# Mutating a nanobody against an AlkB dioxygenase

A tryptophan on one of the target's strands offers its broad ring to a binder, with leucines and an acidic stretch of helix nearby. The target is the alpha-ketoglutarate-dependent dioxygenase AlkB from Actinomycetota, and the binder is a nanobody (VHH).

Target sequence: MLAAQGSLLDSATEPTYDPAFGAATRTDLGRGAWLEVVPGWLAGAETLLDRVLEAAPWAAHERWMYDKVVAEPRLSTRGWSDPPDPVLGMAAVLGRRYELDLSAVSANLYRDGRDSVAWHGDTAGRRVATTVVAILVLGAPRRFLLRPRGGGLAHKMTPAHGDLLVMGGTCQRTWEHAVPKCAAAGVRVALMFREPGVF

Starting nanobody: QVQLQESGGGLEQPGGSLRLSCATSGVLSSLLFVGWYRQAPGKQRELVATFLLGRKEIYADFVEGRFTISRDNAKNTVYLQMNGLRPEDTAVYYCHAQKYTSRPFGVENYWGQGTQVTVSS

Predicted complex (target, then binder):
């Protein structure tokens, strides 16, 4: 089902997405990993950003680092089972394209340039040989870095408001990604679609 | 251009209570965040409690139900009720507000000058 006609008064800003992925460009990263970037996959991204900010169950998490507890420098969702329209429709379209159930929805909120995430692979990549992590970027563009585990040149990209970034194959096991701190940035949300039960 | 003025800090015994107030010059519901951070000597400033979009309450884990954030929209004032105070709650408490824009994307962070809370050991 296309979401293009779901809009009411704000139809010019109602979120819509391209079920044909016409702007997609796939890059073979090597080691069985691939990256797909779909610029402008989402239209009406400002409306969705507002819905996600309002609806998401944001939490200020702590994590264990270097044998001590520190606050994570971003907000994240915990237990998000009822995301706003049209997020579940997006998950269904992503699931058809990548041939996986991608209905586990979560989000990270970078409040400003001081929020960040260090180099990591998502934990699920360590449990399974391959998986897909789709990230829809909402709000301010932030640098997104992707490097091979064990060394090598990083890919650098700055996905914009409404862009889709998809990491697949062995990527979570063979590569790392990061969103570095920067001097100034607006609010950025990463809306993530992943396999249930894997993460 | 959001001005923040804290009040209500002071010295208290363990198990005691304090109520912090933050008067803002802006409409509370127009702020992305408005709430409280704290900073103990030699430590990084950390979130205590905040409102998101003027309504969703977010608390740091260390609060453990002891503190309650509240607001009075008519007075553009945010409060932090602090119960069950412990010596480790000793810090300067800062009111914080954040506005965001989307055309162009940006944020502005505003901080009060802070109010000292001291819990005797």
């Amino acid at each position: 089902m296309l979401a293009a006609q779901g809009s009411l008064l704000d139809s010019a800003t109602e979120p819509t997405y391209d079920p044909a992925f016409g702007a997609a460009t796939r890059t073979d990263l090597g080691r069985g990993a691939w990256l797909e970037v779909v610029p402008g996959w989402l239209a009406g991204a400002e409306t969705l950003l507002d819905r996600v900010l309002e609806a998401a169950p944001w939490a200020a998490h702590e994590r264990w680092m270097y044998d001590k507890v520190v606050a994570e420098p971003r907000l994240s969702t915990r237990g998000w089972s009822d995301p706003p329209d049209p997020v579940l429709g997006m998950a269904a379209v992503l699931g058809r394209r990548y041939e996986l159930d991608l209905s586990a929805v979560s989000a990270n909120l970078y409040r400003d340039g001081r929020d960040s995430v260090a180099w990591h692979g998502d934990t699920a990549g360590r449990r399974v040989a391959t998986t897909v992590v789709a990230i829809l970027v909402l709000g301010a563009p932030r640098r997104f870095l992707l490097r091979p585990r064990g060394g090598g040149l990083a890919h650098k990209m700055t996905p914009a408001h409404g862009d889709l970034l998809v990491m697949g194959g062995t990527c979570q096991r063979t590569w790392e990604h990061a969103v570095p701190k920067c001097a100034a940035a607006g609010v950025r949300v990463a809306l993530m679609f992943r396999e249930p039960g894997v993460f | 251009q959001v001005q923040l003025q804290e009040s209500g800090g002071g010295l208290e015994q363990p198990g005691g209570s304090l109520r912090l107030s933050c008067a803002t010059s802006g409409v509370l519901s127009s702020l992305l965040f408005v709430g409280w951070y704290r900073q103990a000597p030699g430590k990084q400033r950390e979130l205590v409690a905040t409102f998101l979009l003027g309504r969703k309450e977010i608390y740091a884990d260390f609060v453990e139900g002891r503190f309650t954030i509240s607001r009075d929209n008519a007075k553009n004032t945010v409060y932090l009720q602090m119960n069950g105070l412990r010596p480790e709650d000793t810090a300067v408490y800062y009111c914080h507000a954040q506005k965001y824009t989307s055309r162009p994307f940006g944020v502005e962070n505003y901080w009060g000058q802070g109010t000292q809370v001291t819990v005797s050991s």

Every structure and outcome here comes from computation, and none from a binding measurement. Residues are numbered sequentially along each chain, without an antibody numbering scheme.

Each candidate makes one mutation in the template, the best design so far, and replaces it only by scoring above it. The starting nanobody is the first template.

## F105Y

Phe105, in the nanobody's CDR3, rests against target loop residues Gly139, Ala140 and His161. Replacing it with tyrosine is predicted to improve binding, and this candidate becomes the template.

Tyr105 keeps those neighbors, reaches Pro141 and Val187, and forms a backbone-to-backbone hydrogen bond with Val187. That bond does not involve the added hydroxyl, so the benefit may come from a slightly larger ring seating the loop differently.

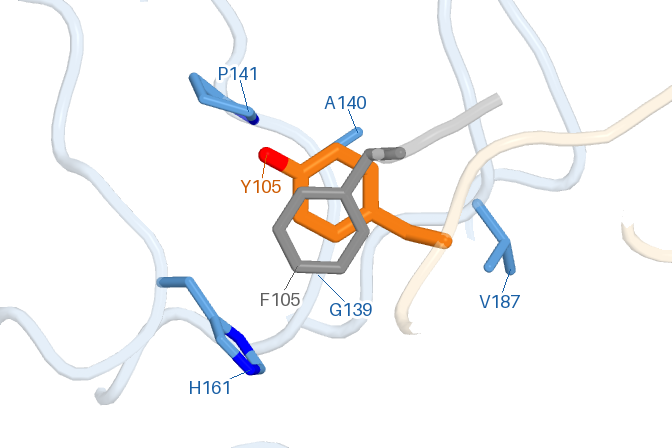
F105Y beside target Gly139, Ala140, Pro141, His161 and Val187, with the old side chain gray, the new one orange and target residues blue. Throughout, dashed lines are the polar contacts of just the one model drawn; some don't hold up in repeat predictions, and the text doesn't count them.

## Y105V

Valine now replaces the tyrosine lying across the target's Gly139 to Pro141 loop. The candidate scores far below the template.

Val105 finds no lasting contact, and the salt bridge from nanobody Arg103 to target Glu46 also disappears. A short, branched side chain probably cannot cover the surface that a flat ring does.

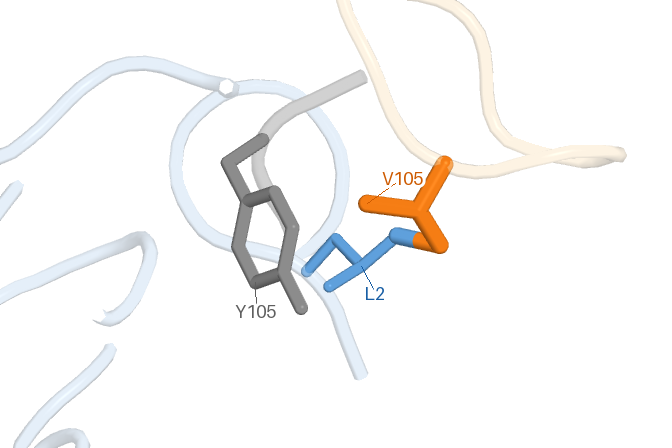
Y105V near target Leu2, with the old binder laid onto the new pose.

## L52K

Leu52 in CDR2 packs against the target's tryptophan, Trp58. With lysine here, the nanobody is much less likely to bind, by the model.

No reliable complex emerges, so new contacts cannot be read. Putting a charge into a nonpolar contact is a plausible cause.

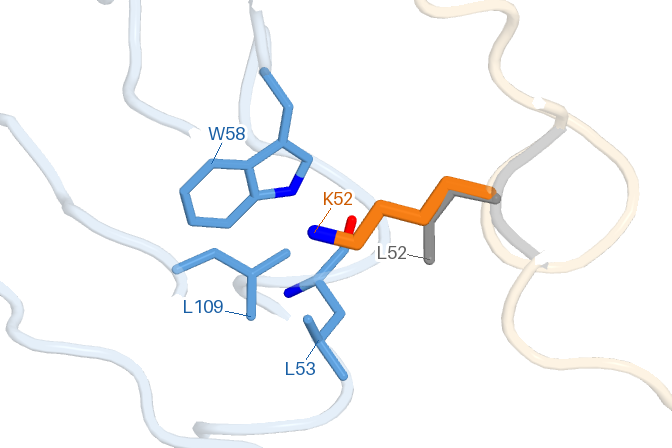
L52K laid onto the earlier design's pose, with target Leu53, Trp58 and Leu109.

## Q98V

Gln98 in CDR3 hydrogen-bonds to the backbone of target Arg111. The valine candidate is a far poorer predicted binder, and the template stays.

The model cannot settle on a binding arrangement. Valine is shorter and has no amide, so it presumably leaves that backbone group without its partner.

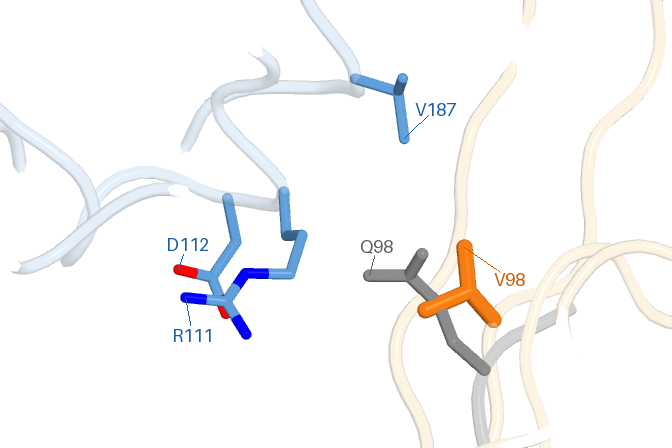
Q98V with target Arg111, Asp112 and Val187.

## K56L

Lys56 in CDR2 lies against target Glu54 and hydrogen-bonds to the backbone of Glu54 and Ala56, where a helix ends. Leucine is predicted to impair binding severely.

The placement of the nanobody becomes uncertain. Helix ends expose carbonyl oxygens that suit lysine's charged amino group, and leucine has nothing comparable to offer them.

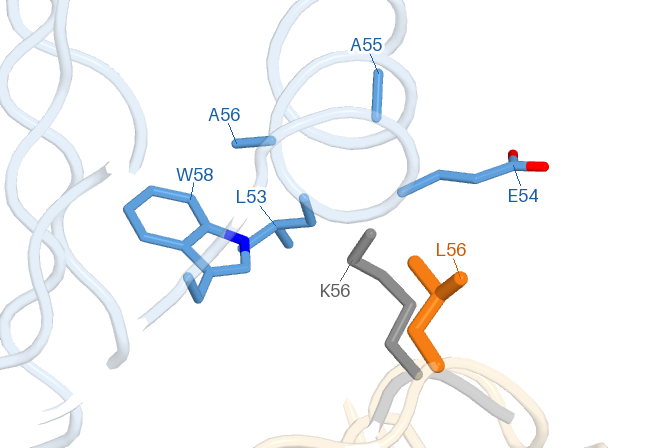
K56L with target Leu53, Glu54, Ala55, Ala56 and Trp58.

## Y100W

In the template, CDR3's Tyr100 only grazes target Asp50, Leu53 and Val187. Tryptophan scores about level with it and is not carried forward.

Trp100 likewise just brushes the target's Leu53 and Val187. Elsewhere, nanobody Leu47, Lys56 and Pro104 gain packing, while Tyr105 loses some packing and its backbone bond. These shifts may cancel, with the larger ring adding little itself.

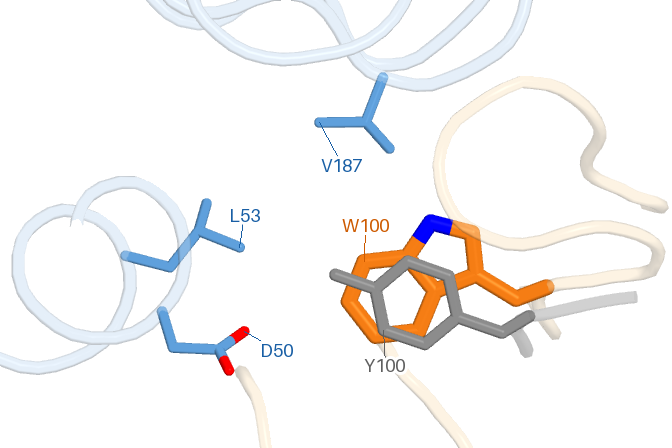
Y100W with target Asp50, Leu53 and Val187.

## F33L

Phe33 in CDR1 sits against target Leu75 and Arg111. Changing it to leucine drops the candidate far below the template in the predictions.

No dependable pose remains. Leucine is also hydrophobic, which suggests that the ring's size or flat face matters, perhaps because aromatic rings pair well with arginine.

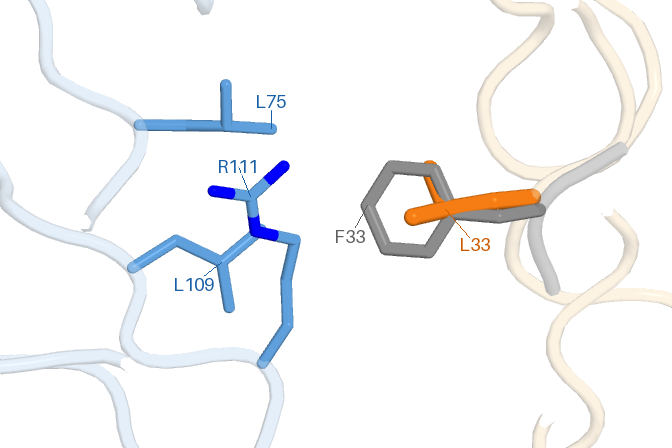
F33L with target Leu75, Leu109 and Arg111.

## L52W

Tryptophan replaces Leu52, the CDR2 residue against target Trp58. By the model, binding becomes far less likely.

The complex is again too uncertain to inspect. Taken with L52K, this suggests a space suited to a medium-sized nonpolar side chain, with little tolerance for charge or bulk.

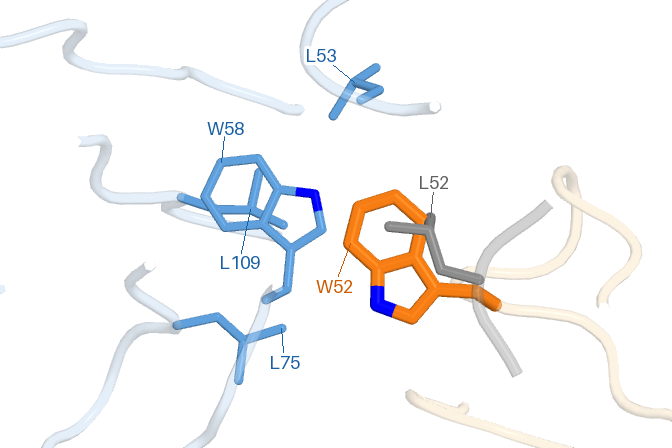
L52W with target Leu53, Trp58, Leu75 and Leu109.

## I58A

Nanobody Ile58, also in CDR2, leans on target Trp58 as well. Trimming it to alanine gives a much poorer predicted binder.

The model finds no convincing way to dock it. A lone methyl group probably leaves too much of the tryptophan uncovered.

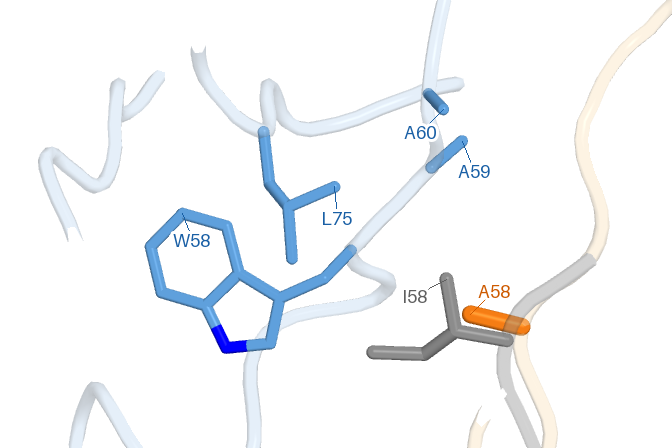
I58A with target Trp58, Ala59, Ala60 and Leu75.

## V107M

Val107 in CDR3 packs against the target loop at Gly186 and Val187. Methionine is predicted to impair binding sharply, so the template is kept.

There is no trustworthy pose, and the old contacts do not explain so large a drop. A longer, more flexible side chain may crowd the target or support the shape of CDR3 less well.

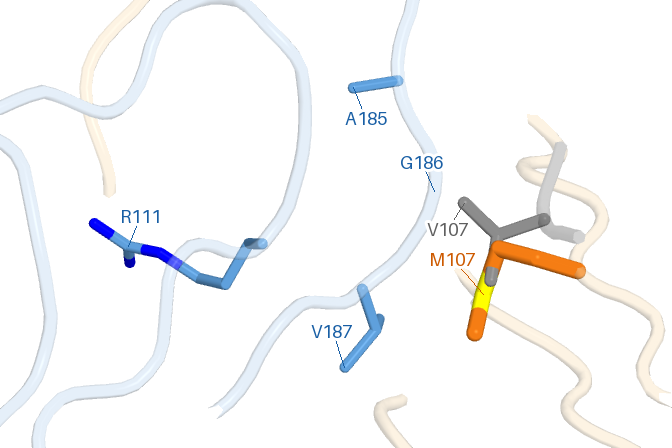
V107M with target Arg111, Ala185, Gly186 and Val187.

## K56W

Tryptophan takes the place of Lys56, which bonds to the backbone of target Glu54 and Ala56. This candidate scores far below the template.

Its position on the target is unresolved. Tryptophan can donate a hydrogen bond, but its rigid, uncharged ring is probably no better than leucine at replacing lysine's amino group.

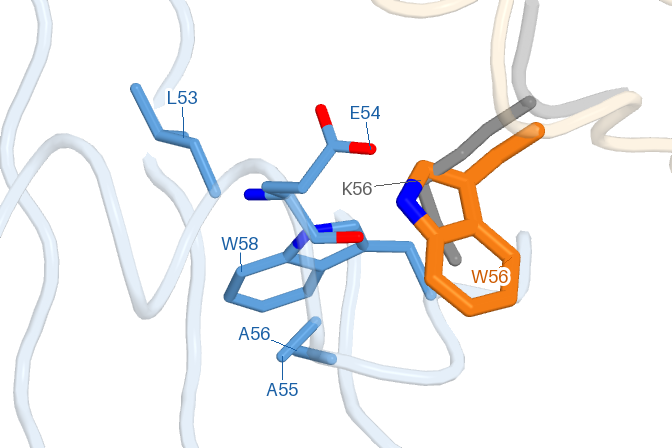
K56W laid onto the earlier design's pose, with target Leu53, Glu54, Ala55, Ala56 and Trp58.

## R55V

Arg55 in CDR2 lies along target Glu54 and forms a salt bridge with it. Valine makes the nanobody a far poorer predicted binder.

The prediction yields no secure complex. Losing both the reach and the positive charge that complement the glutamate is the likely reason.

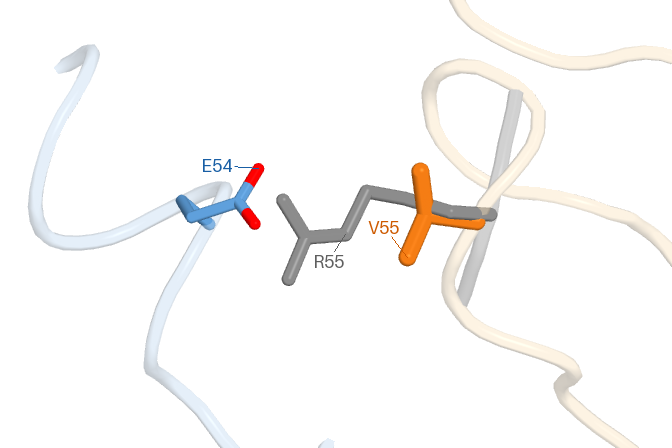
R55V laid onto the earlier design's pose, with target Glu54.

## P104R

Pro104 in CDR3 touches target Glu46 and His161. Arginine is predicted to improve binding, and the new template carries it alongside Tyr105.

Arg104 forms a salt bridge with target Glu46, while nanobody Arg103 gives up its own. Framework Leu47 and Asp61 gain packing on target Ala60 and His61, and nanobody Leu53 loses its packing on the helix. Since the salt bridge changes hands, the gain may reflect better geometry or a loop freed from proline's constraint.

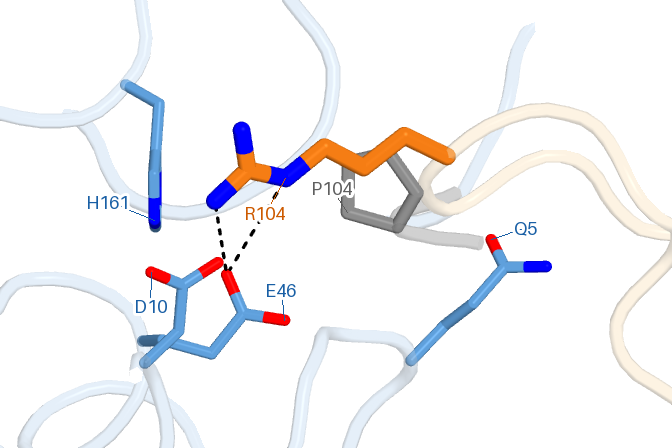
P104R with target Gln5, Asp10, Glu46 and His161, the old binder laid onto the new pose.

## K56R

In this template, Lys56 keeps its bonds to the target backbone and packs on Glu54 and Trp58. Arginine scores below it, so lysine stays.

Arg56 bonds to the backbone of target Glu54, Ala55 and Ala56 but loses lysine's packing. The framework's packing on Ala60 and His61 also goes, although nanobody Leu53 returns to the helix. Keeping a positive donor seems to preserve the pose where leucine and tryptophan do not, yet the broader tip may fit less well.

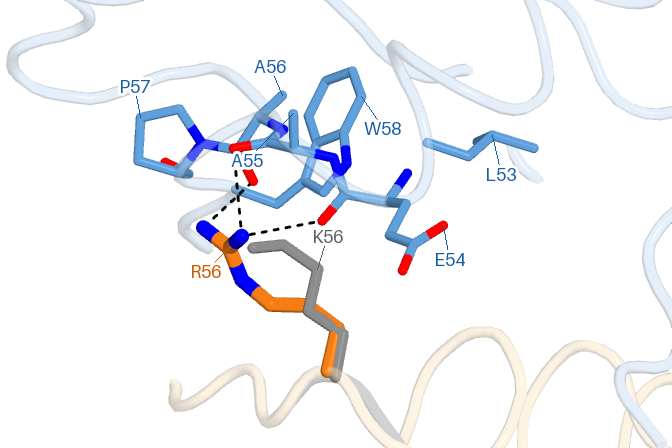
K56R with target Leu53, Glu54, Ala55, Ala56, Pro57 and Trp58.

## I58Y

Nanobody Ile58 now contacts both Trp58 and Leu75 of the target. With tyrosine in its place, the model rates binding as much less likely.

No clear pose is found. As alanine also fares badly, this position appears to need a close fit, with tyrosine too bulky or poorly shaped.

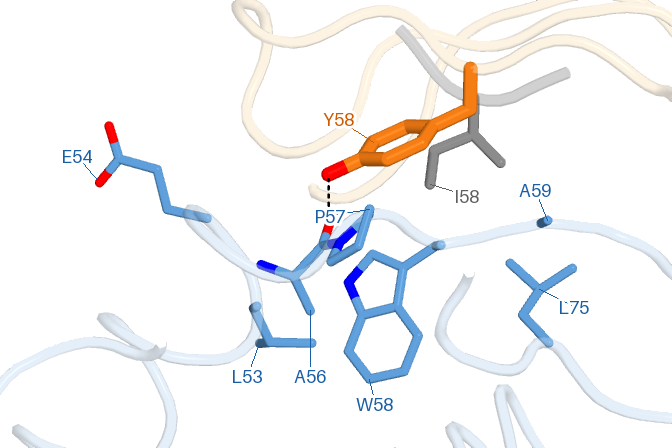
I58Y with target Leu53, Glu54, Ala56, Pro57, Trp58, Ala59 and Leu75.

## Y105W

Tyr105 packs on target Leu49, Gly139, Ala140 and His161, and hydrogen-bonds to His161 and the Val187 backbone. Tryptophan gives a better predicted binder and becomes the template.

Trp105 gives up the Leu49 contact and the His161 hydrogen bond but keeps the rest. It adds packing on target Glu46 and Pro141, a hydrogen bond to Glu46 and a backbone hydrogen bond to Gln5. The series of valine, phenylalanine, tyrosine and tryptophan suggests that this patch rewards a broad ring, helped by a polar donor.

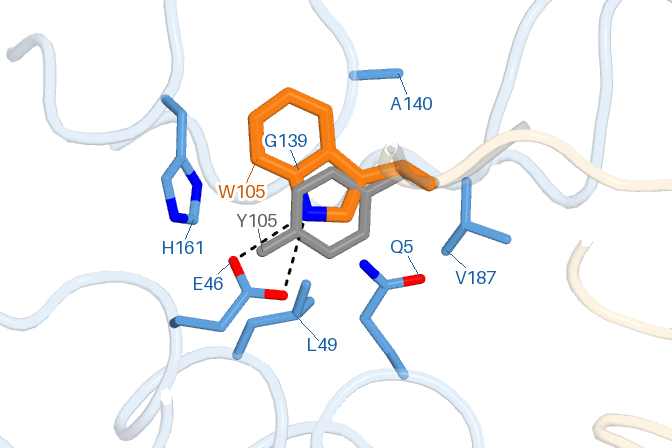
Y105W with target Gln5, Glu46, Leu49, Gly139, Ala140, His161 and Val187.

## The resulting design

The best design overall differs from the start by P104R and F105W, the latter reached through tyrosine. It is a far better predicted binder than the starting nanobody, and its interface is modelled with confidence.

Final nanobody: QVQLQESGGGLEQPGGSLRLSCATSGVLSSLLFVGWYRQAPGKQRELVATFLLGRKEIYADFVEGRFTISRDNAKNTVYLQMNGLRPEDTAVYYCHAQKYTSRRWGVENYWGQGTQVTVSS

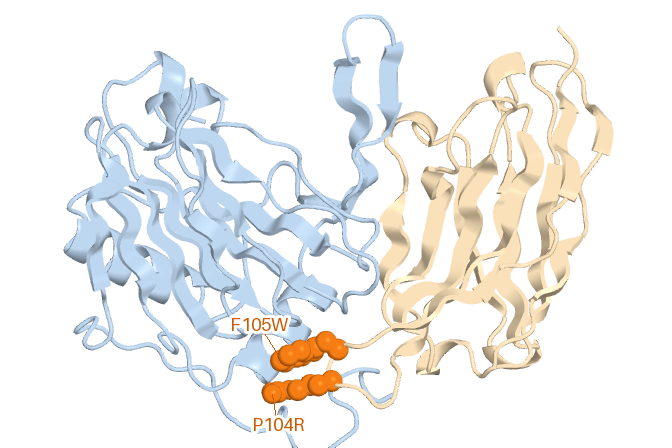
The final complex, with the target pale blue, the binder pale orange and the side chains that differ from the start as orange spheres.

## What this target wants

In CDR3, the predictions favor a large aromatic at position 105, best of all tryptophan, against the target's Gly139 to Pro141 loop and His161. They favor arginine at 104 beside target Glu46, glutamine at 98 for the Arg111 backbone, and compact valine at 107. Position 100 accepts tyrosine or tryptophan about equally.

Around target Trp58, Leu75 and Arg111, they favor medium-sized aliphatic side chains at nanobody positions 52 and 58 and an aromatic ring at 33. Leu52 is sensitive to mutation even though it is not among the final design's main contacts. At the helix end, they favor Arg55 for the charge of target Glu54 and Lys56 for the exposed backbone, with arginine a poorer choice at 56.

The changes to avoid, by the model, are nonpolar replacements at 55, 56 and 98, charge at 52, extra bulk at 52, 58 or 107, and smaller side chains at 33, 58 or 105.